# Fitting a nanobody to RecX

How can a nanobody grip a mostly helical surface where aromatic and aliphatic side chains lie among charged ones? Nonpolar groups favor burial, while a buried charge needs a partner to replace the water it loses. The target here is the regulatory protein RecX from an Omnitrophica bacterium, possibly a single domain of it.

Target sequence: MSAKTEQLDPLVRAKTIVFRMLNIRPRSEQEIRDRLRLKNLSAGDVDRTVQYFKELELVNDREFARQWISSRLRKPLGPHRIRLELRRKGIAEDLIETELPAQLSTCPEIDTIKELICRREHRYEDLAPDKRRRRLMDYLQRRGFSLPQIIKAMNDHDC

Starting nanobody: QVQLQESGGGLVQAGGSLRLSCAASGYGSSLDFMGWYRQAPGKEREFVAAIFNDITIRYADSVKGRFTISRDNAKNTVYLQMNSLKPEDTAVYYCAAFILTPDFLLYWGQGTQVTVSS

Structure prediction before any mutation:
């Protein structure tokens, strides 16, 4: 048998899996650990592989969070939903609490809500004013905006 | 065996520009990953920029907007255009590469010195 047939080194296999994941998009550490576990790699091989890419800074939860927040704010989504998504990706709470407020300071939630109201209110033109208000509030809450900011924006918006 | 040769380092005034090159030789297949790392005296080596299969590009926060990585697959060469250089950019710059093969070997160049004077 050739040496290539015998080269089923778990660490090489694990690194190959992670590289292919990274080639598609940035990944959180947890996403990588979850994928490697699903591929039946041992805990030791998972740990060594994750450490390998972290030392190269090709896996970096701070950078992942920054990019995720930036992308989601531009869809746009509100901070409540973005926090939930980051938690599901395994991002540490102290990272979320550092990175999300930093970006919101340059992309204020209320300005985003006002812009959304302006783009969307025509959908509810035929509704009574209190029903229109409720439909807009429900929509904005589902997108993860906070109720106090929604109320403030609805009282102040000027299309 | 893949060999990496950096070039383009040197001395430059703050605010100036340099272009680093890293040519890969050894075999004609394209590399799956090419990137730049740097190490200043007394500091740990740090990530600068990387390109994955010409599609995905990553930059360290400290260089975003000032540095641009690019690649010429016909020459198996990666470039790092460094603009608006600062004294903090002073370091030995290393090229790194690997091929997605069963061996999954990581290759490093010998480094090129970049010195930014104030």
């Amino acid at each position: 048998m050739s040496a290539k047939t015998e080269q089923l080194d778990p660490l090489v296999r694990a690194k190959t899996i992670v590289f292919r994941m990274l080639n598609i998009r940035p990944r959180s550490e947890q996403e990588i650990r979850d994928r490697l576990r699903l591929k039946n790699l041992s805990a030791g091989d998972v740990d060594r592989t994750v450490q390998y890419f972290k030392e190269l800074e090709l896996v970096n939860d701070r950078e992942f969070a920054r990019q995720w927040i930036s992308s989601r704010l531009r869809k746009p989504l509100g901070p409540h939903r973005i926090r939930l998504e980051l938690r599901r990706k395994g991002i540490a709470e102290d990272l979320i609490e550092t990175e999300l407020p930093a970006q919101l300071s340059t992309c204020p939630e209320i300005d985003t809500i006002k812009e959304l109201i302006c783009r969307r209110e025509h959908r509810y033109e035929d509704l009574a004013p209190d029903k229109r208000r409720r439909r807009l509030m429900d929509y904005l809450q589902r997108r993860g905006f906070s109720l106090p900011q929604i109320i403030k924006a609805m009282n102040d918006h000027d299309c | 065996q893949v060999q990496l040769q950096e070039s383009g380092g040197g001395l430059v005034q703050a605010g100036g520009s340099l272009r680093l090159s890293c040519a890969a030789s050894g075999y004609g297949s394209s590399l799956d990953f090419m990137g730049w790392y740097r190490q200043a005296p007394g500091k740990e080596r740090e990530f600068v920029a990387a390109i994955f299969n010409d599609i995905t590009i990553r930059y360290a926060d400290s260089v975003k907007g000032r540095f641009t990585i690019s690649r010429d697959n016909a020459k198996n060469t990666v470039y790092l255009q460094m603009n608006s250089l600062k004294p903090e950019d002073t370091a030995v710059y290393y090229c790194a590469a690997f091929i997605l093969t069963p061996d999954f070997l990581l290759y490093w160049g010998q480094g090129t010195q970049v010195t930014v004077s104030s």

All structures and outcomes here are computed predictions, not measurements. Residues are numbered sequentially along each chain, without an antibody numbering scheme. Each mutant is made from, and compared with, the best design so far, called the incumbent. Replacements are always in the binder.

## 1. Phe52Thr + Phe98Leu + Phe104Trp

What happens when three phenylalanines in CDR2 and CDR3 change together?

Result: The mutant ranks far worse. In the incumbent, all three rings lie against target Phe19, with Phe52 also reaching target Leu58 and Phe104 target Lys15. The mutant has no reliable pose, and the loss cannot be assigned to any one replacement.

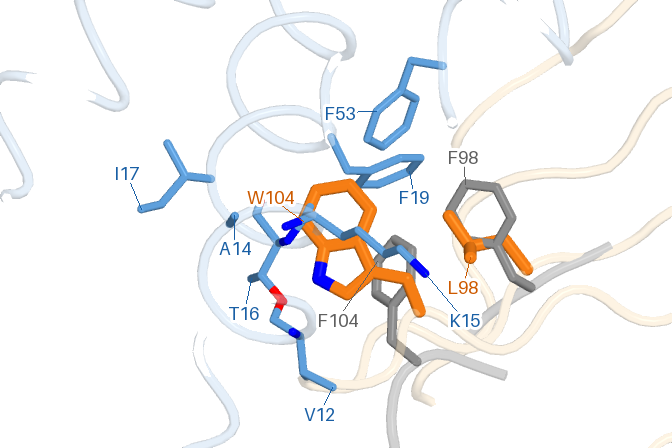
Phe104Trp and Phe98Leu overlaid on the earlier pose near target Lys15 and Phe19, with old side chains gray, new ones orange and target residues blue. Each close-up shows one of several predicted models, with close polar atoms joined by dashes; only those that persist from model to model count as bonds in the text.

## 2. Phe104Asp

Can a carboxylate stand in for this CDR3 ring?

Result: The replacement is predicted to be strongly deleterious. Phe104 packs against target Lys15 and Phe19, whereas the mutant finds no dependable placement. Aspartate might in principle pair with the lysine, but the ring's nonpolar surface apparently matters more.

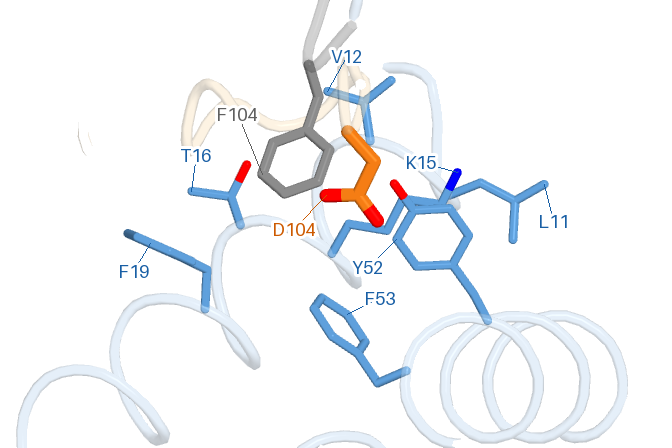
Phe104Asp overlaid on the earlier pose near target Lys15 and Phe19.

## 3. Phe33Leu

Does this CDR1 position need an aromatic side chain?

Result: The change is predicted to be neutral, so the incumbent stays. Binder Phe33 touches target Phe19 and Leu58, and leucine keeps only Phe19. A smaller hydrophobic group seems sufficient.

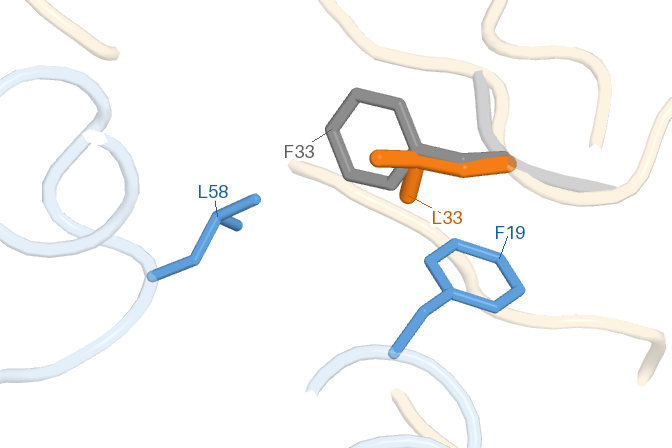
Phe33Leu with target Phe19 and Leu58.

## 4. Asp32Phe

What does a ring do in place of an acid in CDR1?

Result: The mutant ranks about the same and is not kept. Like the aspartate, the ring meets target Phe19, and it adds target Arg20. Meanwhile binder Leu100 loses Phe19, so gain and loss may cancel.

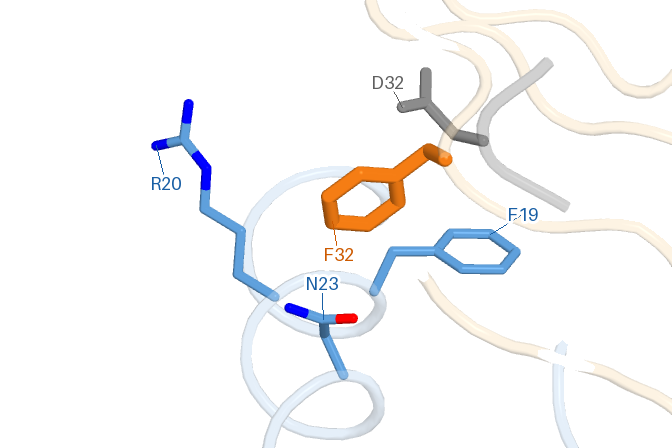
Asp32Phe with target Phe19, Arg20 and Asn23.

## 5. Phe33Leu + Asp103Trp + Phe104Trp

How do neighboring tryptophans in CDR3 fare alongside leucine in CDR1?

Result: The combination is predicted to be deleterious. Binder Asp103 only grazes target Val12 in the incumbent, while Phe33 and Phe104 both contact target Phe19. The mutant's pose is too uncertain to read. Since Phe33Leu alone is neutral, suspicion falls on the bulky tryptophans, without separating them.

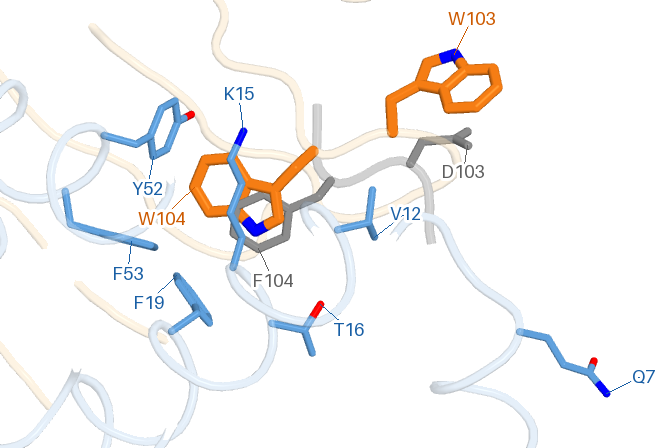
Asp103Trp and Phe104Trp near target Val12, Lys15 and Phe19.

## 6. Asn53Asp + Tyr59Phe + Phe104Leu

What follows from two conservative CDR2 replacements and an aliphatic residue in CDR3?

Result: This mutant ranks worse. Beforehand, binder Asn53 just brushes target Phe19 and Asn23, and binder Tyr59 has no stable contact. No trustworthy pose emerges afterward. Losing the Phe104 ring from target Lys15 and Phe19 is a plausible cause, though the added charge could contribute.

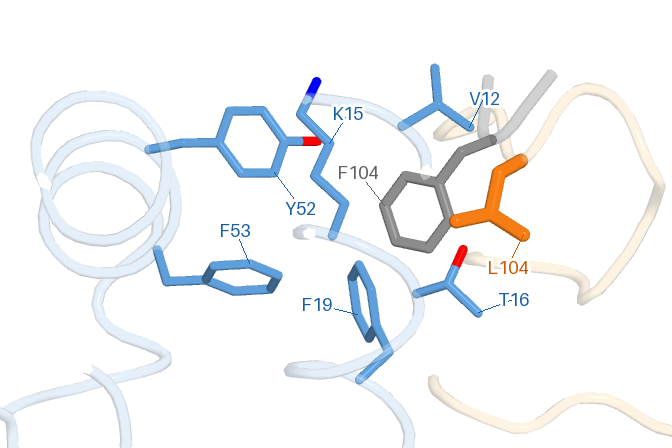
Phe104Leu near target Lys15, Phe19 and Tyr52.

## 7. Asp103Tyr

What if this CDR3 acid becomes a tyrosine?

Result: The replacement is predicted to be beneficial, and the mutant becomes the incumbent. Tyrosine, like aspartate, only skims target Val12, so its own contacts do not explain the gain. Elsewhere, binder Phe47 gains target Leu58, and binder Phe98 gains target Tyr52 and Leu58. Removing a charge near a nonpolar residue may let the binder settle closer.

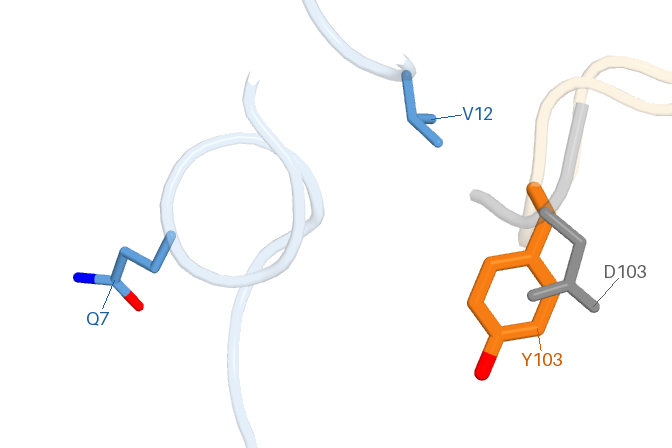
Asp103Tyr with target Gln7 and Val12.

## 8. Asp54Asn + Phe98Leu + Leu106Asp

How does the binder respond to losing an acid in CDR2 while CDR3 gains one and gives up a ring?

Result: The mutant ranks better, and all three replacements join Tyr103 in the new incumbent. Binder Asp106 trades leucine's packing on target Leu56 for a hydrogen bond to target Tyr52, whose hydroxyl suits a carboxylate. Binder Leu98 keeps target Phe19 and Leu56 but releases Tyr52 and Leu58. Binder position 54 has no lasting contact either way.

Binder Arg58 also gains a salt bridge and a hydrogen bond to the backbone at target Glu57, while binder Phe47 loses its hydrogen bond there and its contact with target Leu58. Binder Asn53 takes over from Thr56 in bonding to the backbone of target Asn23. No single replacement can claim the credit.

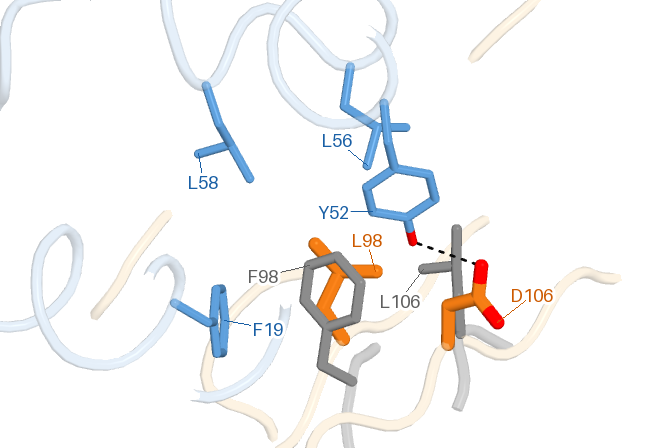
Phe98Leu and Leu106Asp with target Phe19, Tyr52, Leu56 and Leu58.

## 9. Phe33Met + Met34Val + Thr56Val

What comes of three aliphatic replacements across CDR1 and CDR2?

Result: Together they are predicted to be deleterious. Binder Met33 preserves the contacts with target Phe19 and Leu58, and positions 34 and 56 stay off the target. However, binder Arg58 loses its salt bridge, binder Phe52 leaves target Leu22, and binder Asp61 nears the like-charged target Glu63. The cost may be indirect, perhaps through altered loop support.

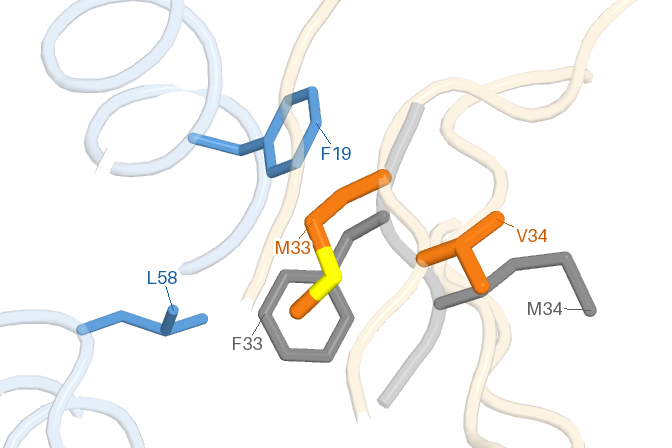
Phe33Met and Met34Val with target Phe19 and Leu58.

## 10. Phe33Tyr + Arg58Glu + Phe104Trp

What is the effect of a CDR2 charge reversal combined with larger rings in CDR1 and CDR3?

Result: The mutant ranks far worse. It has no credible pose, leaving the fate of binder Phe33's packing unknown. Binder Arg58 pairs with target Glu57 and lies against target Glu63, so glutamate would probably be repelled. Binder Phe104 by now nestles among target Lys15, Thr16, Phe19, Tyr52 and Phe53, where tryptophan may not fit. Either could explain the loss.

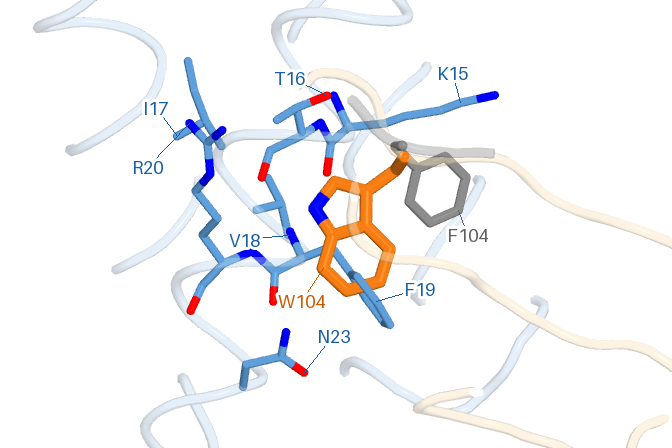
Phe104Trp overlaid on the earlier pose near target Lys15, Thr16 and Phe19.

## 11. Phe104Asn

Can an uncharged polar group serve at this CDR3 position?

Result: The prediction is strongly deleterious. Asparagine touches only target Val12 and Lys15, giving up the aromatic cluster and the backbone hydrogen bond with target Thr16. The pose shifts, and binder Arg58 loses its salt bridge. Because aspartate also fares badly, the missing ring is a likelier explanation than charge alone.

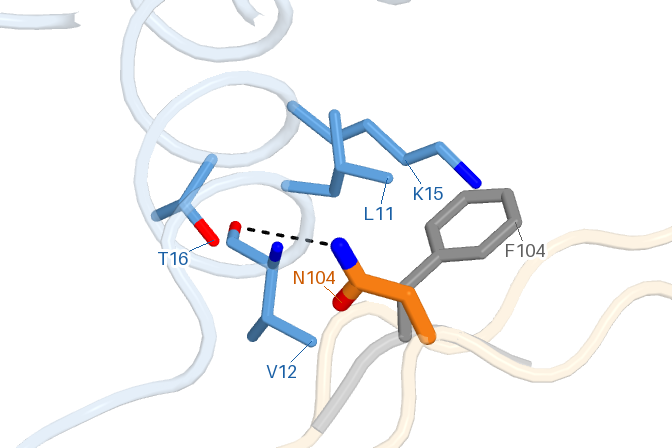
Phe104Asn near target Val12, Lys15 and Thr16, with the old binder superposed on the new pose.

## 12. Thr56Val

Does this CDR2 hydroxyl matter?

Result: The replacement is predicted to be neutral and is not adopted. Neither threonine nor the similarly shaped valine holds a contact with the target. This points to Phe33Met, Met34Val or the combination as the source of mutant 9's loss.

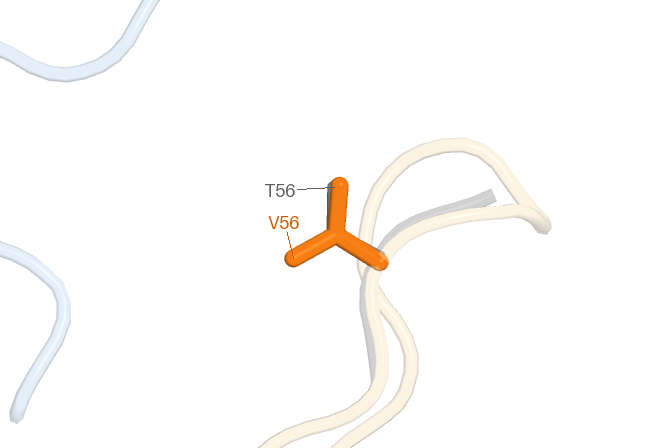
Thr56Val, with no target residue close enough to draw.

## 13. Asp32Asn + Pro102Asp + Phe104Tyr

What happens when CDR1 loses a charge while CDR3 gains an acid and a hydroxyl?

Result: This mutant ranks far worse. The pose moves, and binder Tyr104 lies on target Met1, away from the aromatic cluster. Binder Asp102 only grazes target Val12, lacking proline's backbone hydrogen bond with target Arg20. Binder Asn32 leaves target Phe19, and binder Arg58 loses both glutamates. A buried hydroxyl or a loop loosened without proline could be responsible.

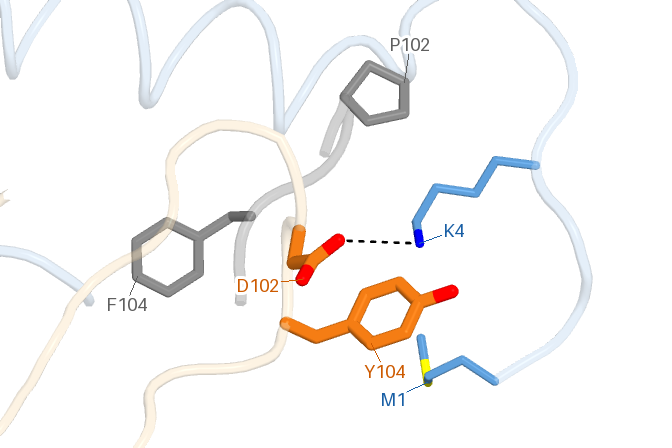
Phe104Tyr and Pro102Asp with target Met1 and Lys4, the old binder superposed on the new pose.

## 14. Ser29Asp

What does an extra negative charge do in CDR1?

Result: The ranking is essentially unchanged, and the incumbent remains. Neither side chain engages the target. Binder Arg58's salt bridge with target Glu57 disappears, suggesting that this pairing is not decisive by itself.

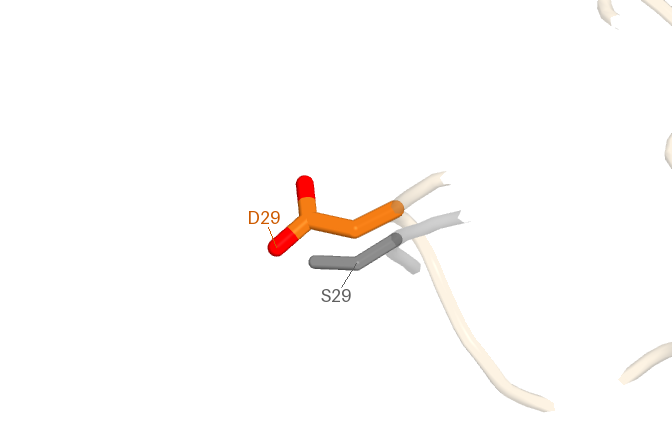
Ser29Asp, with no target residue within drawing range.

## 15. Asp32Asn

How does this CDR1 amide behave alone?

Result: It is predicted to be neutral and is not retained. Asparagine rests on target Phe19 as aspartate does, although binder Leu98 loses target Leu56. The charge seems dispensable, which implicates the CDR3 replacements in mutant 13.

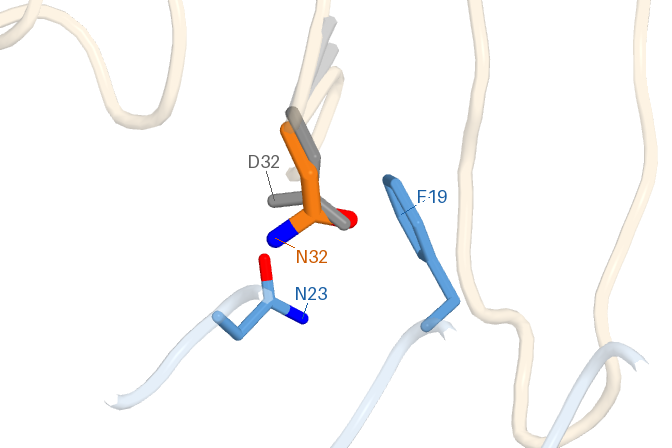
Asp32Asn with target Phe19 and Asn23.

## 16. Phe52Glu

Can glutamate replace this CDR2 ring?

Result: The mutant ranks level with the incumbent, which stays. Binder Phe52 contacts target Phe19, Leu22, Asn23 and Leu58, whereas glutamate merely brushes Leu58. Binder Phe33, Asn53 and Arg58 lose interactions too. The contacts do not explain why this costs so little.

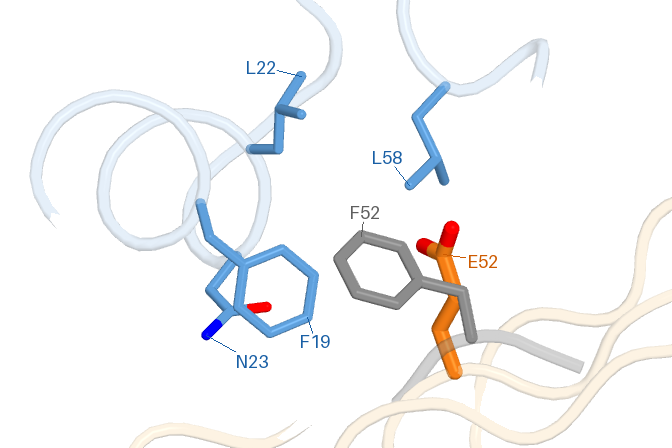
Phe52Glu with target Phe19, Leu22, Asn23 and Leu58.

## What the predictions favor

The best design is mutant 8, carrying Asp54Asn + Phe98Leu + Asp103Tyr + Leu106Asp. It ranks far better than the start, and its modeled interface is moderately confident.

Final nanobody: QVQLQESGGGLVQAGGSLRLSCAASGYGSSLDFMGWYRQAPGKEREFVAAIFNNITIRYADSVKGRFTISRDNAKNTVYLQMNSLKPEDTAVYYCAALILTPYFLDYWGQGTQVTVSS

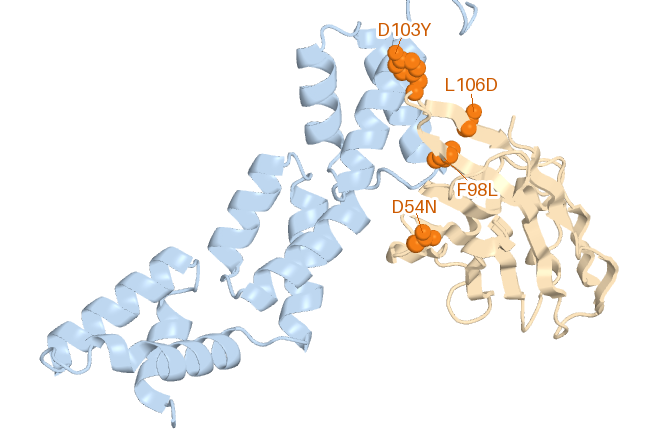
The final complex, target pale blue and binder pale orange, with side chains that differ from the start as orange spheres.

The predictions favor nonpolar cover around target Phe19, above all phenylalanine at binder position 104, which also reaches target Lys15, Thr16, Tyr52 and Phe53. Binder Phe33, Leu98 and Leu100 add to that cover, framework Tyr37 and Trp108 meet target Leu56, and Tyr103, preferred over aspartate, rests on target Leu8.

Around this core, the favored design pairs binder Asp106 with target Tyr52, binder Arg58 with target Glu57, and binder Asn53 with the backbone of target Asn23, though none of these is tested alone. Binder positions 29, 32, 33, 52 and 56 tolerate the single replacements tried.

The predictions argue against an acid at binder position 103 and, less directly, at 58. Most clearly, they disfavor replacing binder Phe104: aspartate and asparagine rank far worse alone, and every mutant with leucine, tyrosine or tryptophan there also loses ground.